# Shaping a minibinder against UPF0102 protein GTQ34_11780

The target is the UPF0102 protein GTQ34_11780. Its site combines a helical face with neighboring strands and loops, mixing charged and nonpolar side chains.

Target sequence: MAKHNEFGTIGEQMAADFLYKKGYRILVKNYRYQHAEVDLIAQQGDVLAIVEVKSRTNSFLEDISSTVNRKKMRLLTLAADNFVQEKNLDVNVRFDVITIIKDMDQYKIEHLEDAFYHF

Starting binder, a helical design of 88 residues: QRRELAEELARRGEAYIQEIEEEDPDLDLPAFQPMYSALFRFFRAIRRNADSSPEVLERIYRDFVRELEGLRAAGRRRLRRRRRRRRQ

Folding the sequences together gives this model.
């Protein structure tokens, strides 16, 4: 899907660069497991961040709880479990959202750590 | 590696949440978020204990189900309160 790939790919790289500057190690981009797709997996210390990158281009975007549905959360949990098992990691998983807002010629990045209460 | 029971219980745990998703379609994401967090912790507990006795594995599973049902009940209670306030 060409149009989605253009903005989505740029946004994912911007999110990866943002996390790198914050001290994260980017372990994988666009991780797939069964029907799940994870935009970024990054690690800082003993925290493994499972990151969803979202672009906000309209005023109808709701808060984070309304934009991430329960089925997607289950799939992300399965993907996280597989990744942790596959890499034999001893980490605490955190589910994050990074939003990228295009404002004219500028991009504003927001990092919502632990978009759920706790793991 | 001999992990048949552990793998079966992990599968049952995932299926349990899928059943909640189907049976309670009106629960919101705040009701489900802690359930998925519990699922991940459950997977870790089951895998760390894959060589443990069936009794230990079954207890890990039952504790997980108990946690899910508690979260489910809390979510249903919250939904009922929200519906009452909207009518007033």
């Amino acid at each position: 899907m060409a149009k989605h790939n253009e903005f989505g790919t740029i946004g994912e790289q911007m999110a990866a660069d943002f996390l790198y500057k914050k001290g994260y190690r980017i372990l994988v981009k666009n991780y797939r497991y069964q029907h799940a797709e994870v935009d970024l997996i990054a690690q800082q210390g003993d925290v493994l961040a499972i990151v969803e990158v979202k672009s906000r281009t309209n005023s109808f975007l709701e808060d984070i709880s309304s934009t991430v549905n329960r089925k997607k959360m289950r799939l992300l949990t399965l993907a996280a479990d597989n990744f942790v098992q596959e890499k034999n990691l001893d980490v605490n998983v955190r589910f994050d959202v990074i939003t990228i807002i295009k404002d004219m010629d500028q991009y504003k990045i927001e990092h919502l750590e632990d978009a759920f209460y706790h793991f | 590696q001999r992990r048949e029971l552990a793998e079966e219980l992990a599968r049952r745990g995932e299926a349990y949440i899928q059943e909640i998703e189907e049976e309670d379609p009106d629960l919101d994401l705040p009701a489900f978020q802690p359930m998925y967090s519990a699922l991940f912790r459950f997977f870790r507990a089951i895998r760390r204990n894959a060589d443990s006795s069936p009794e230990v594995l079954e207890r890990i599973y039952r504790d997980f189900v108990r946690e899910l049902e508690g979260l489910r009940a809390a979510g249903r209670r919250r939904l009922r309160r929200r519906r009452r306030r909207r009518r007033q």

Every structure and outcome here comes from computation, with nothing measured. Each mutant is built from, and compared with, the best design so far. Substitutions are always in the binder.

## 1. F32V and R47Y

Binder F32 rests against target R70, while R47 forms a salt bridge with target D81 and a hydrogen bond to Q85. Carrying both substitutions, the binder is predicted to attach far less firmly. No reliable pose emerges, and the two effects cannot be separated.

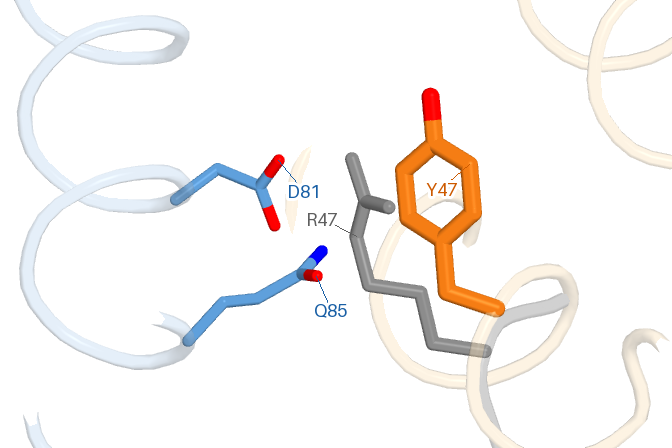
R47Y near target D81 and Q85, with the old side chain gray, the new one orange and target residues blue. Dashes in these pictures mark polar contacts in a single prediction; the text goes by what most predictions agree on, which may be fewer bonds.

## 2. P25L

P25, in a binder loop, only grazes target R70. With P25L, the modelled complex stays about as stable as before. Leucine also just brushes R70, suggesting that extra nonpolar bulk finds little to hold here. The starting design stays.

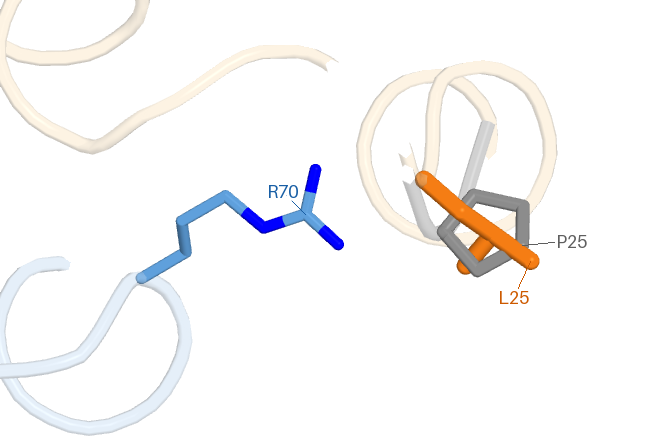
P25L beside target R70.

## 3. I17W

I17, in the binder's first helix, lightly touches target R74. Predicted binding moves sharply downward. The mutant cannot be placed with confidence, so contacts offer no explanation, though the large ring may crowd its neighbors.

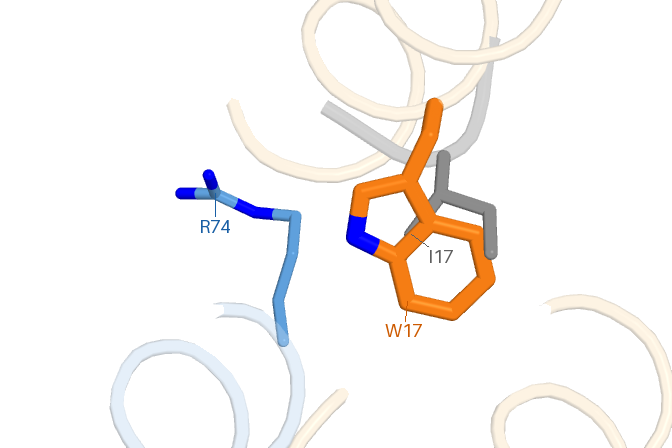
I17W laid onto the earlier design's pose, near target R74.

## 4. L39G and F43R

In the binder's second helix, L39 meets target T77, and F43 lies against target L78 and D81. The expected effect of the pair is weaker binding. The pose is uncertain. Lost nonpolar packing or glycine's tendency to loosen helices could each contribute.

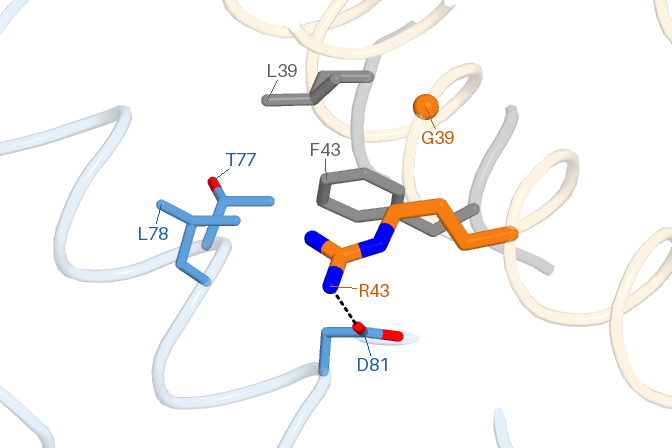
F43R and L39G with target T77, L78 and D81.

## 5. F40K

Binder F40, also in the second helix, nestles among target T77, A80, D81 and V93. Carrying F40K, the binder is predicted to hold far less firmly. No dependable pose results, plausibly because burying a charge in this partly nonpolar patch is costly.

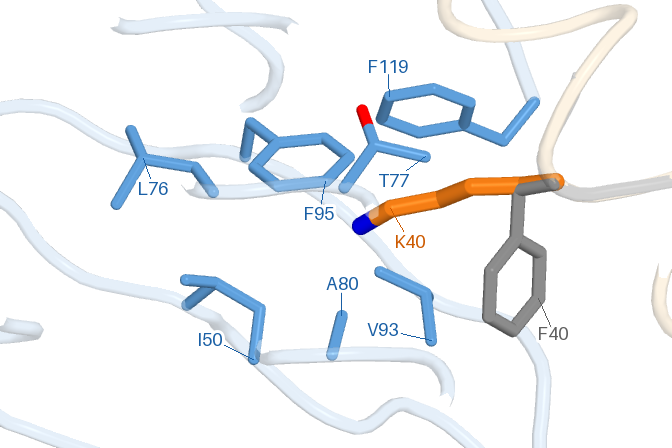
F40K laid onto the earlier design's pose, near target T77, A80, V93 and F95.

## 6. A10R

A10, in the binder's first helix, has no lasting target contact. Owing to A10R, the modelled complex strengthens. Arginine reaches target D81 to form a salt bridge, which probably outweighs the loss of binder R47's hydrogen bond to target Q85. A10R is carried forward.

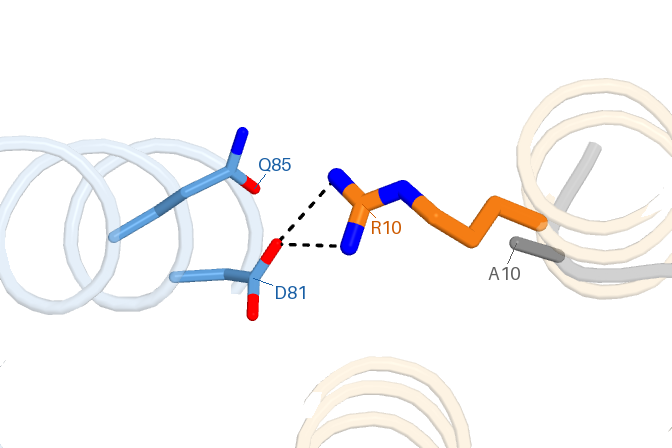
A10R with target D81 and Q85.

## 7. Q33G and P34Y

In the second helix, binder Q33 touches target F116 and Y117 and hydrogen bonds to the F116 backbone. P34 has no steady partner. The direction of predicted binding is upward, and both substitutions are kept.

Y34 now lies against target Y117, while G33 makes only faint contact. Binder R44 gains packing with target D90 and V91, although polar links to target R70 and R74 are lost. Aromatic packing or removing a helical proline may help, but neither substitution is tested alone.

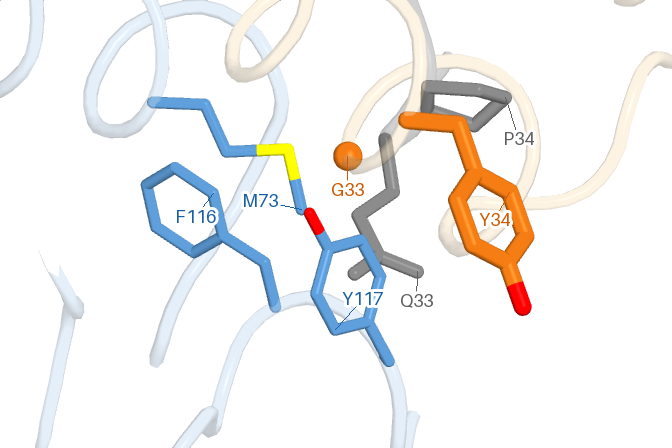
Q33G and P34Y near target M73, F116 and Y117.

## 8. R47Y

Binder R47, in the second helix, still pairs with target D81. The expected effect of R47Y alone is that binding gets weaker. Tyrosine leans on target Q85 instead, and its neutral ring probably cannot make up for the salt bridge. R47 stays.

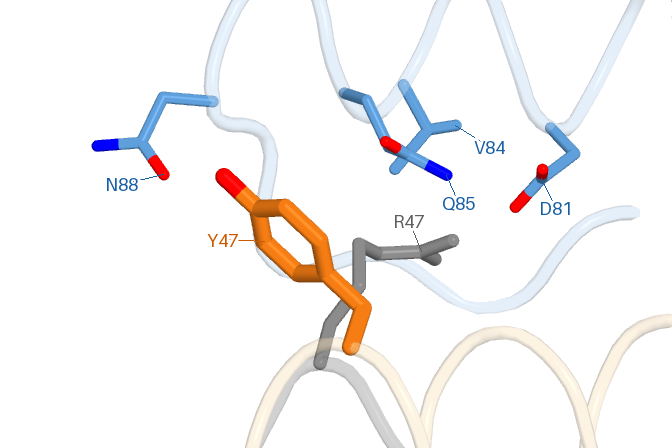
R47Y among target D81, V84, Q85 and N88.

## 9. E21N and E22R

In the first helix, binder E21 rests on target R70, and E22 makes no steady contact. Carrying this pair, the binder is predicted to attach about equally firmly. N21 hydrogen bonds to R70 and R22 finds no partner, apparently an even trade. Neither is kept.

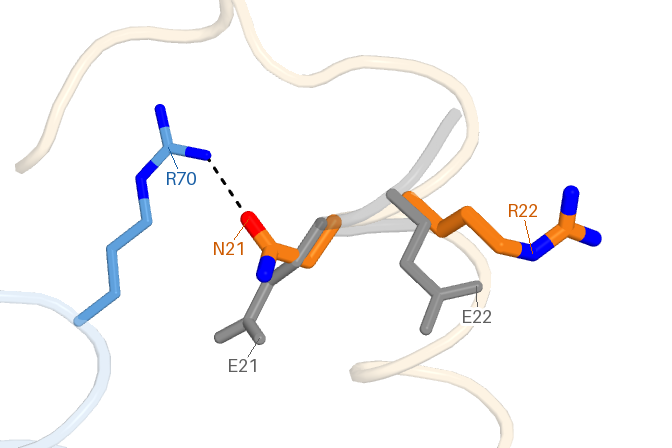
E21N and E22R with target R70.

## 10. F32V and S37M

In the second helix, binder F32 touches target R70, and S37 hydrogen bonds to target Y117. With both replaced, the modelled complex holds much as before. Valine still reaches R70, so a ring seems dispensable here. M37 loses the hydrogen bond and skims target M73, T77, V93 and F95. The pair is set aside.

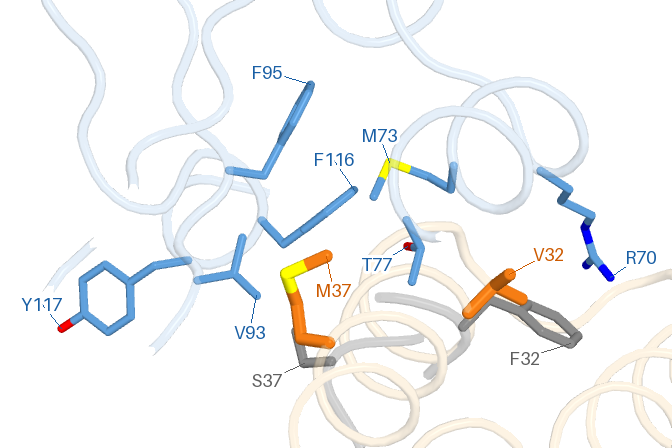
S37M and F32V near target R70, M73, V93, F95 and Y117.

## 11. R10M and F40K

Binder R10 pairs with target D81, while F40 now contacts target A80, D81, V84 and V93. Predicted binding shifts downward. M10 gives up the salt bridge. K40 hydrogen bonds to the target's V93 backbone but brings charge against V93 and F95. Either change could be responsible.

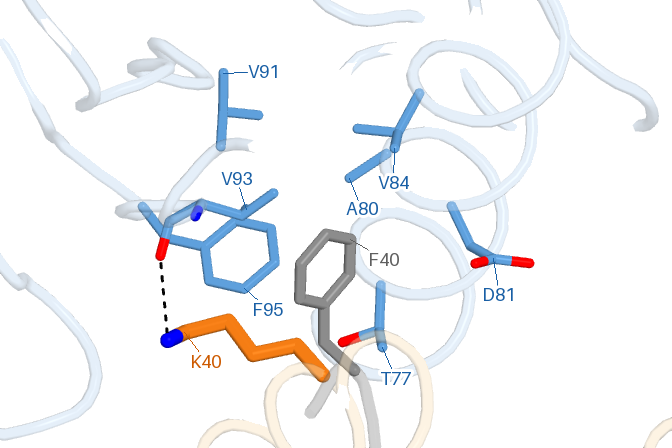
F40K among target A80, D81, V84, V93 and F95.

## 12. F40R and R48K

Binder F40 occupies that same patch, and R48, further along the helix, forms a salt bridge with target D90. The expected effect is much weaker binding. R40 packs only against target V93, and the shorter K48 scarcely reaches D90. Misplaced charge and the lost salt bridge may both matter.

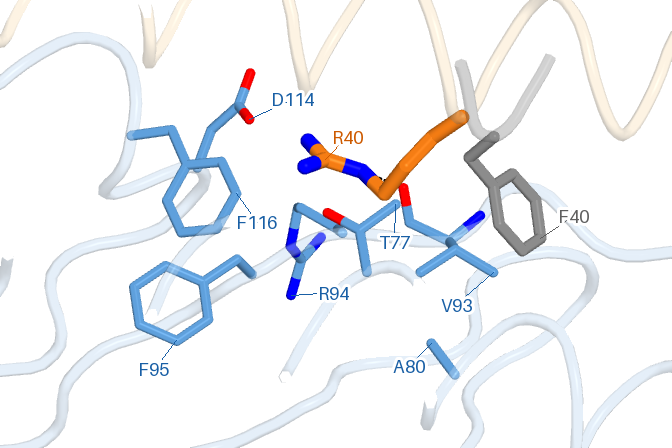
F40R near target T77, A80, V93 and F95.

## 13. F40L

Leucine replaces the binder ring that touches target A80, D81, V84 and V93. Carrying F40L, the binder is predicted to attach with similar firmness. Leucine settles against target T77, D81, V93 and F95, suggesting that a smaller uncharged side chain suffices. The best design so far retains F40.

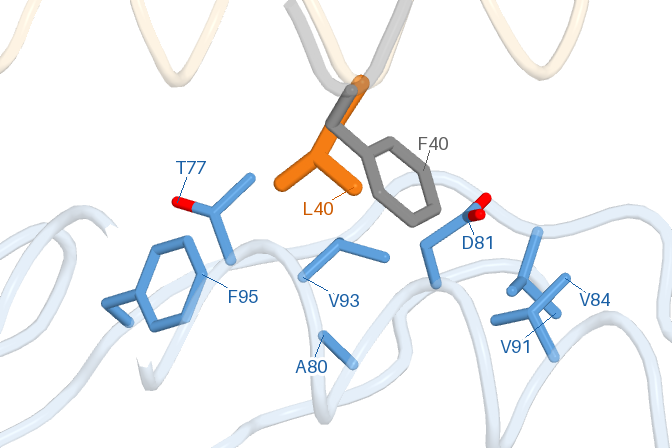
F40L among target T77, D81, V93 and F95.

## 14. L39H and R48Y

Binder L39 now only brushes target T77, while R48 pairs with target D90. Owing to these substitutions, the modelled complex weakens greatly. No trustworthy pose is available. Tyrosine cannot form the salt bridge and histidine may fit poorly, but their shares are unknown.

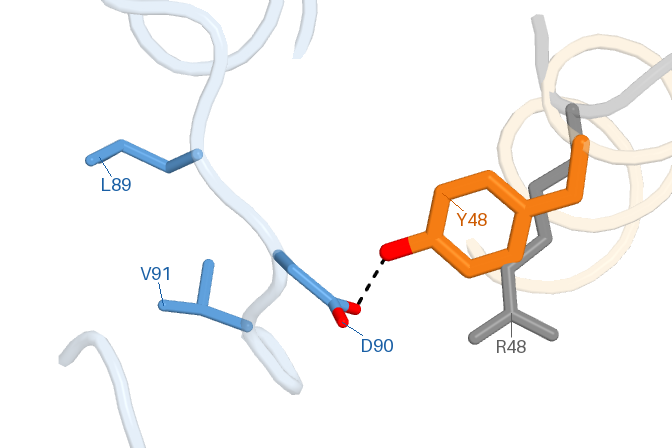
R48Y beside target L89, D90 and V91.

## 15. L29W

L29, early in the binder's second helix, sits among target N69, R70, M73 and F119. Predicted binding falls steeply. Tryptophan keeps M73 and F119 but exchanges the others for target V68 and F116. These contacts do not clearly explain the drop; the ring may be too bulky.

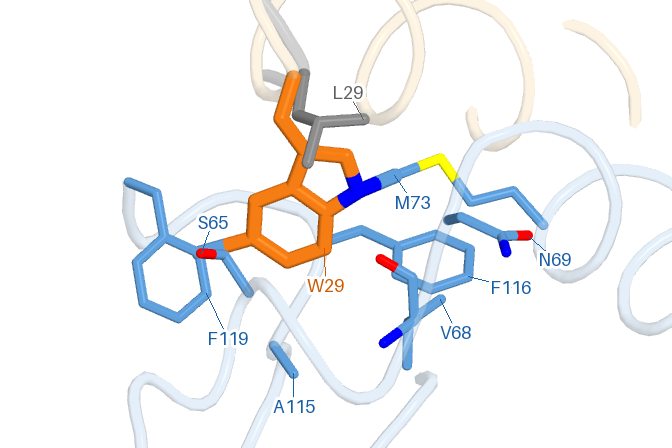
L29W near target V68, M73, F116 and F119.

## 16. R47Y and V56E

Binder R47 pairs with target D81, whereas V56, in the third helix, has no steady target contact. The expected effect is weaker binding. Y47 touches target Q85 and hydrogen bonds to N88, but the D81 salt bridge disappears, as does binder R44's with target D90. Mutant 8 suggests that R47Y could account for the decline.

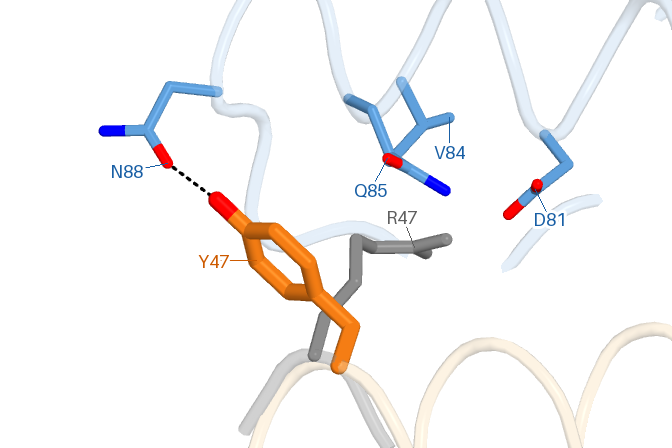
R47Y with target D81, V84, Q85 and N88.

## 17. S37M

Binder S37 hydrogen bonds to target Y117. Carrying S37M alone, the binder is predicted to attach about as firmly as before. Methionine lies against target V93, F95 and Y117, and this packing seems to offset the lost bond. The best design so far is unchanged.

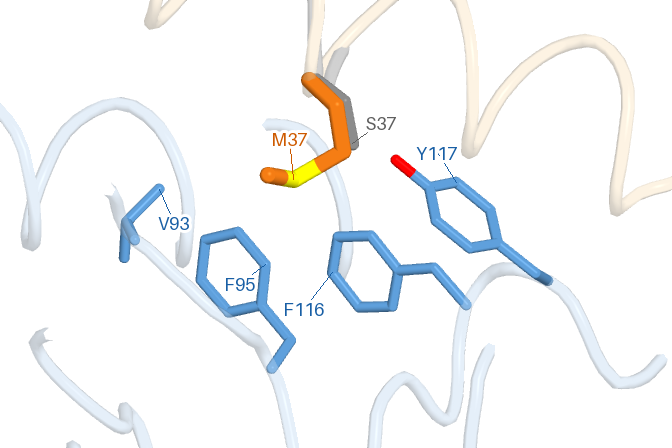
S37M with target V93, F95, F116 and Y117.

## 18. S37M and F40T

Binder S37 bonds to target Y117, and F40, one helical turn away, contacts target A80, D81, V84 and V93. Owing to the pair, the modelled complex strengthens, and both are kept.

M37 meets target F95, F116 and Y117, while T40 rests on target V93 and F95. Binder R10 gains a hydrogen bond to target Q85, and binder Y36 and L39 gain packing with target F116 and T77, respectively. Small, uncharged threonine may let the helix settle closer. Since S37M alone changes little, F40T appears to matter, either by itself or together with methionine.

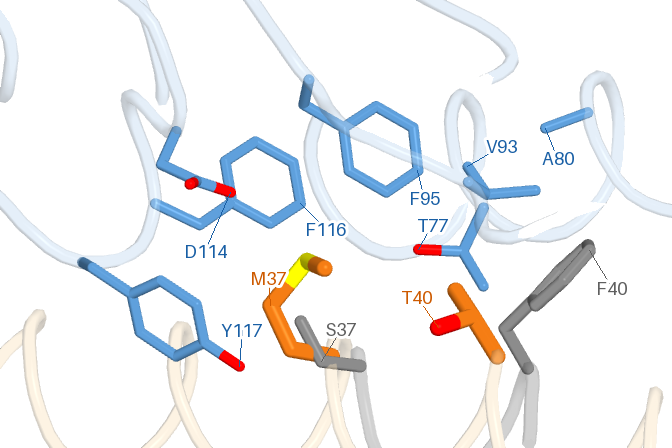
F40T and S37M near target T77, V93, F95, F116 and Y117.

## What this target wants from a binder

The best design overall carries A10R, Q33G, P34Y, S37M and F40T. It has a confidently modelled interface and is predicted to bind far better than the start.

Final sequence: QRRELAEELRRRGEAYIQEIEEEDPDLDLPAFGYMYMALTRFFRAIRRNADSSPEVLERIYRDFVRELEGLRAAGRRRLRRRRRRRRQ

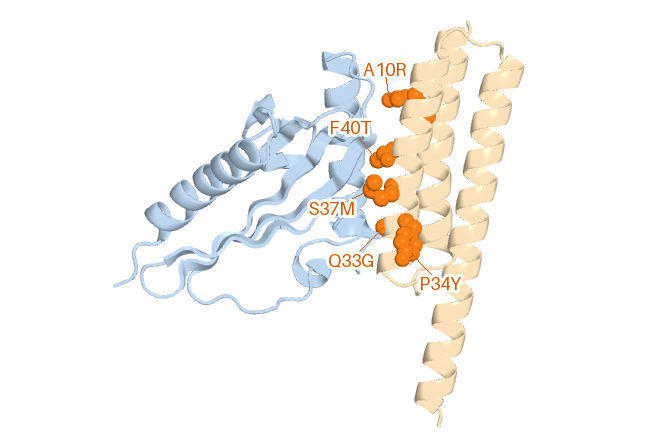
The final complex, with the target pale blue, the binder pale orange and side chains that differ from the start as orange spheres.

The predictions favor positive charge facing the target's acidic residues: binder arginines at 10 and 47 for target D81, and at 44 and 48 for target D90. Binder E14 supplies the opposite charge for target R74.

Along the second helix, they otherwise favor mostly uncharged packing. Binder Y34, M37 and T40 cover target V93, F95, F116 and Y117, while binder L29, Y36, L39 and F43 line the target helix bearing M73, T77 and L78. Binder position 40 accepts phenylalanine or leucine, and fares best as threonine alongside M37.

The predictions argue against tryptophan at binder positions 17 and 29, tyrosine at 47, and positive charge at 40. Replacing binder L39, F43 or R48 also looks risky, though that evidence comes only from paired substitutions.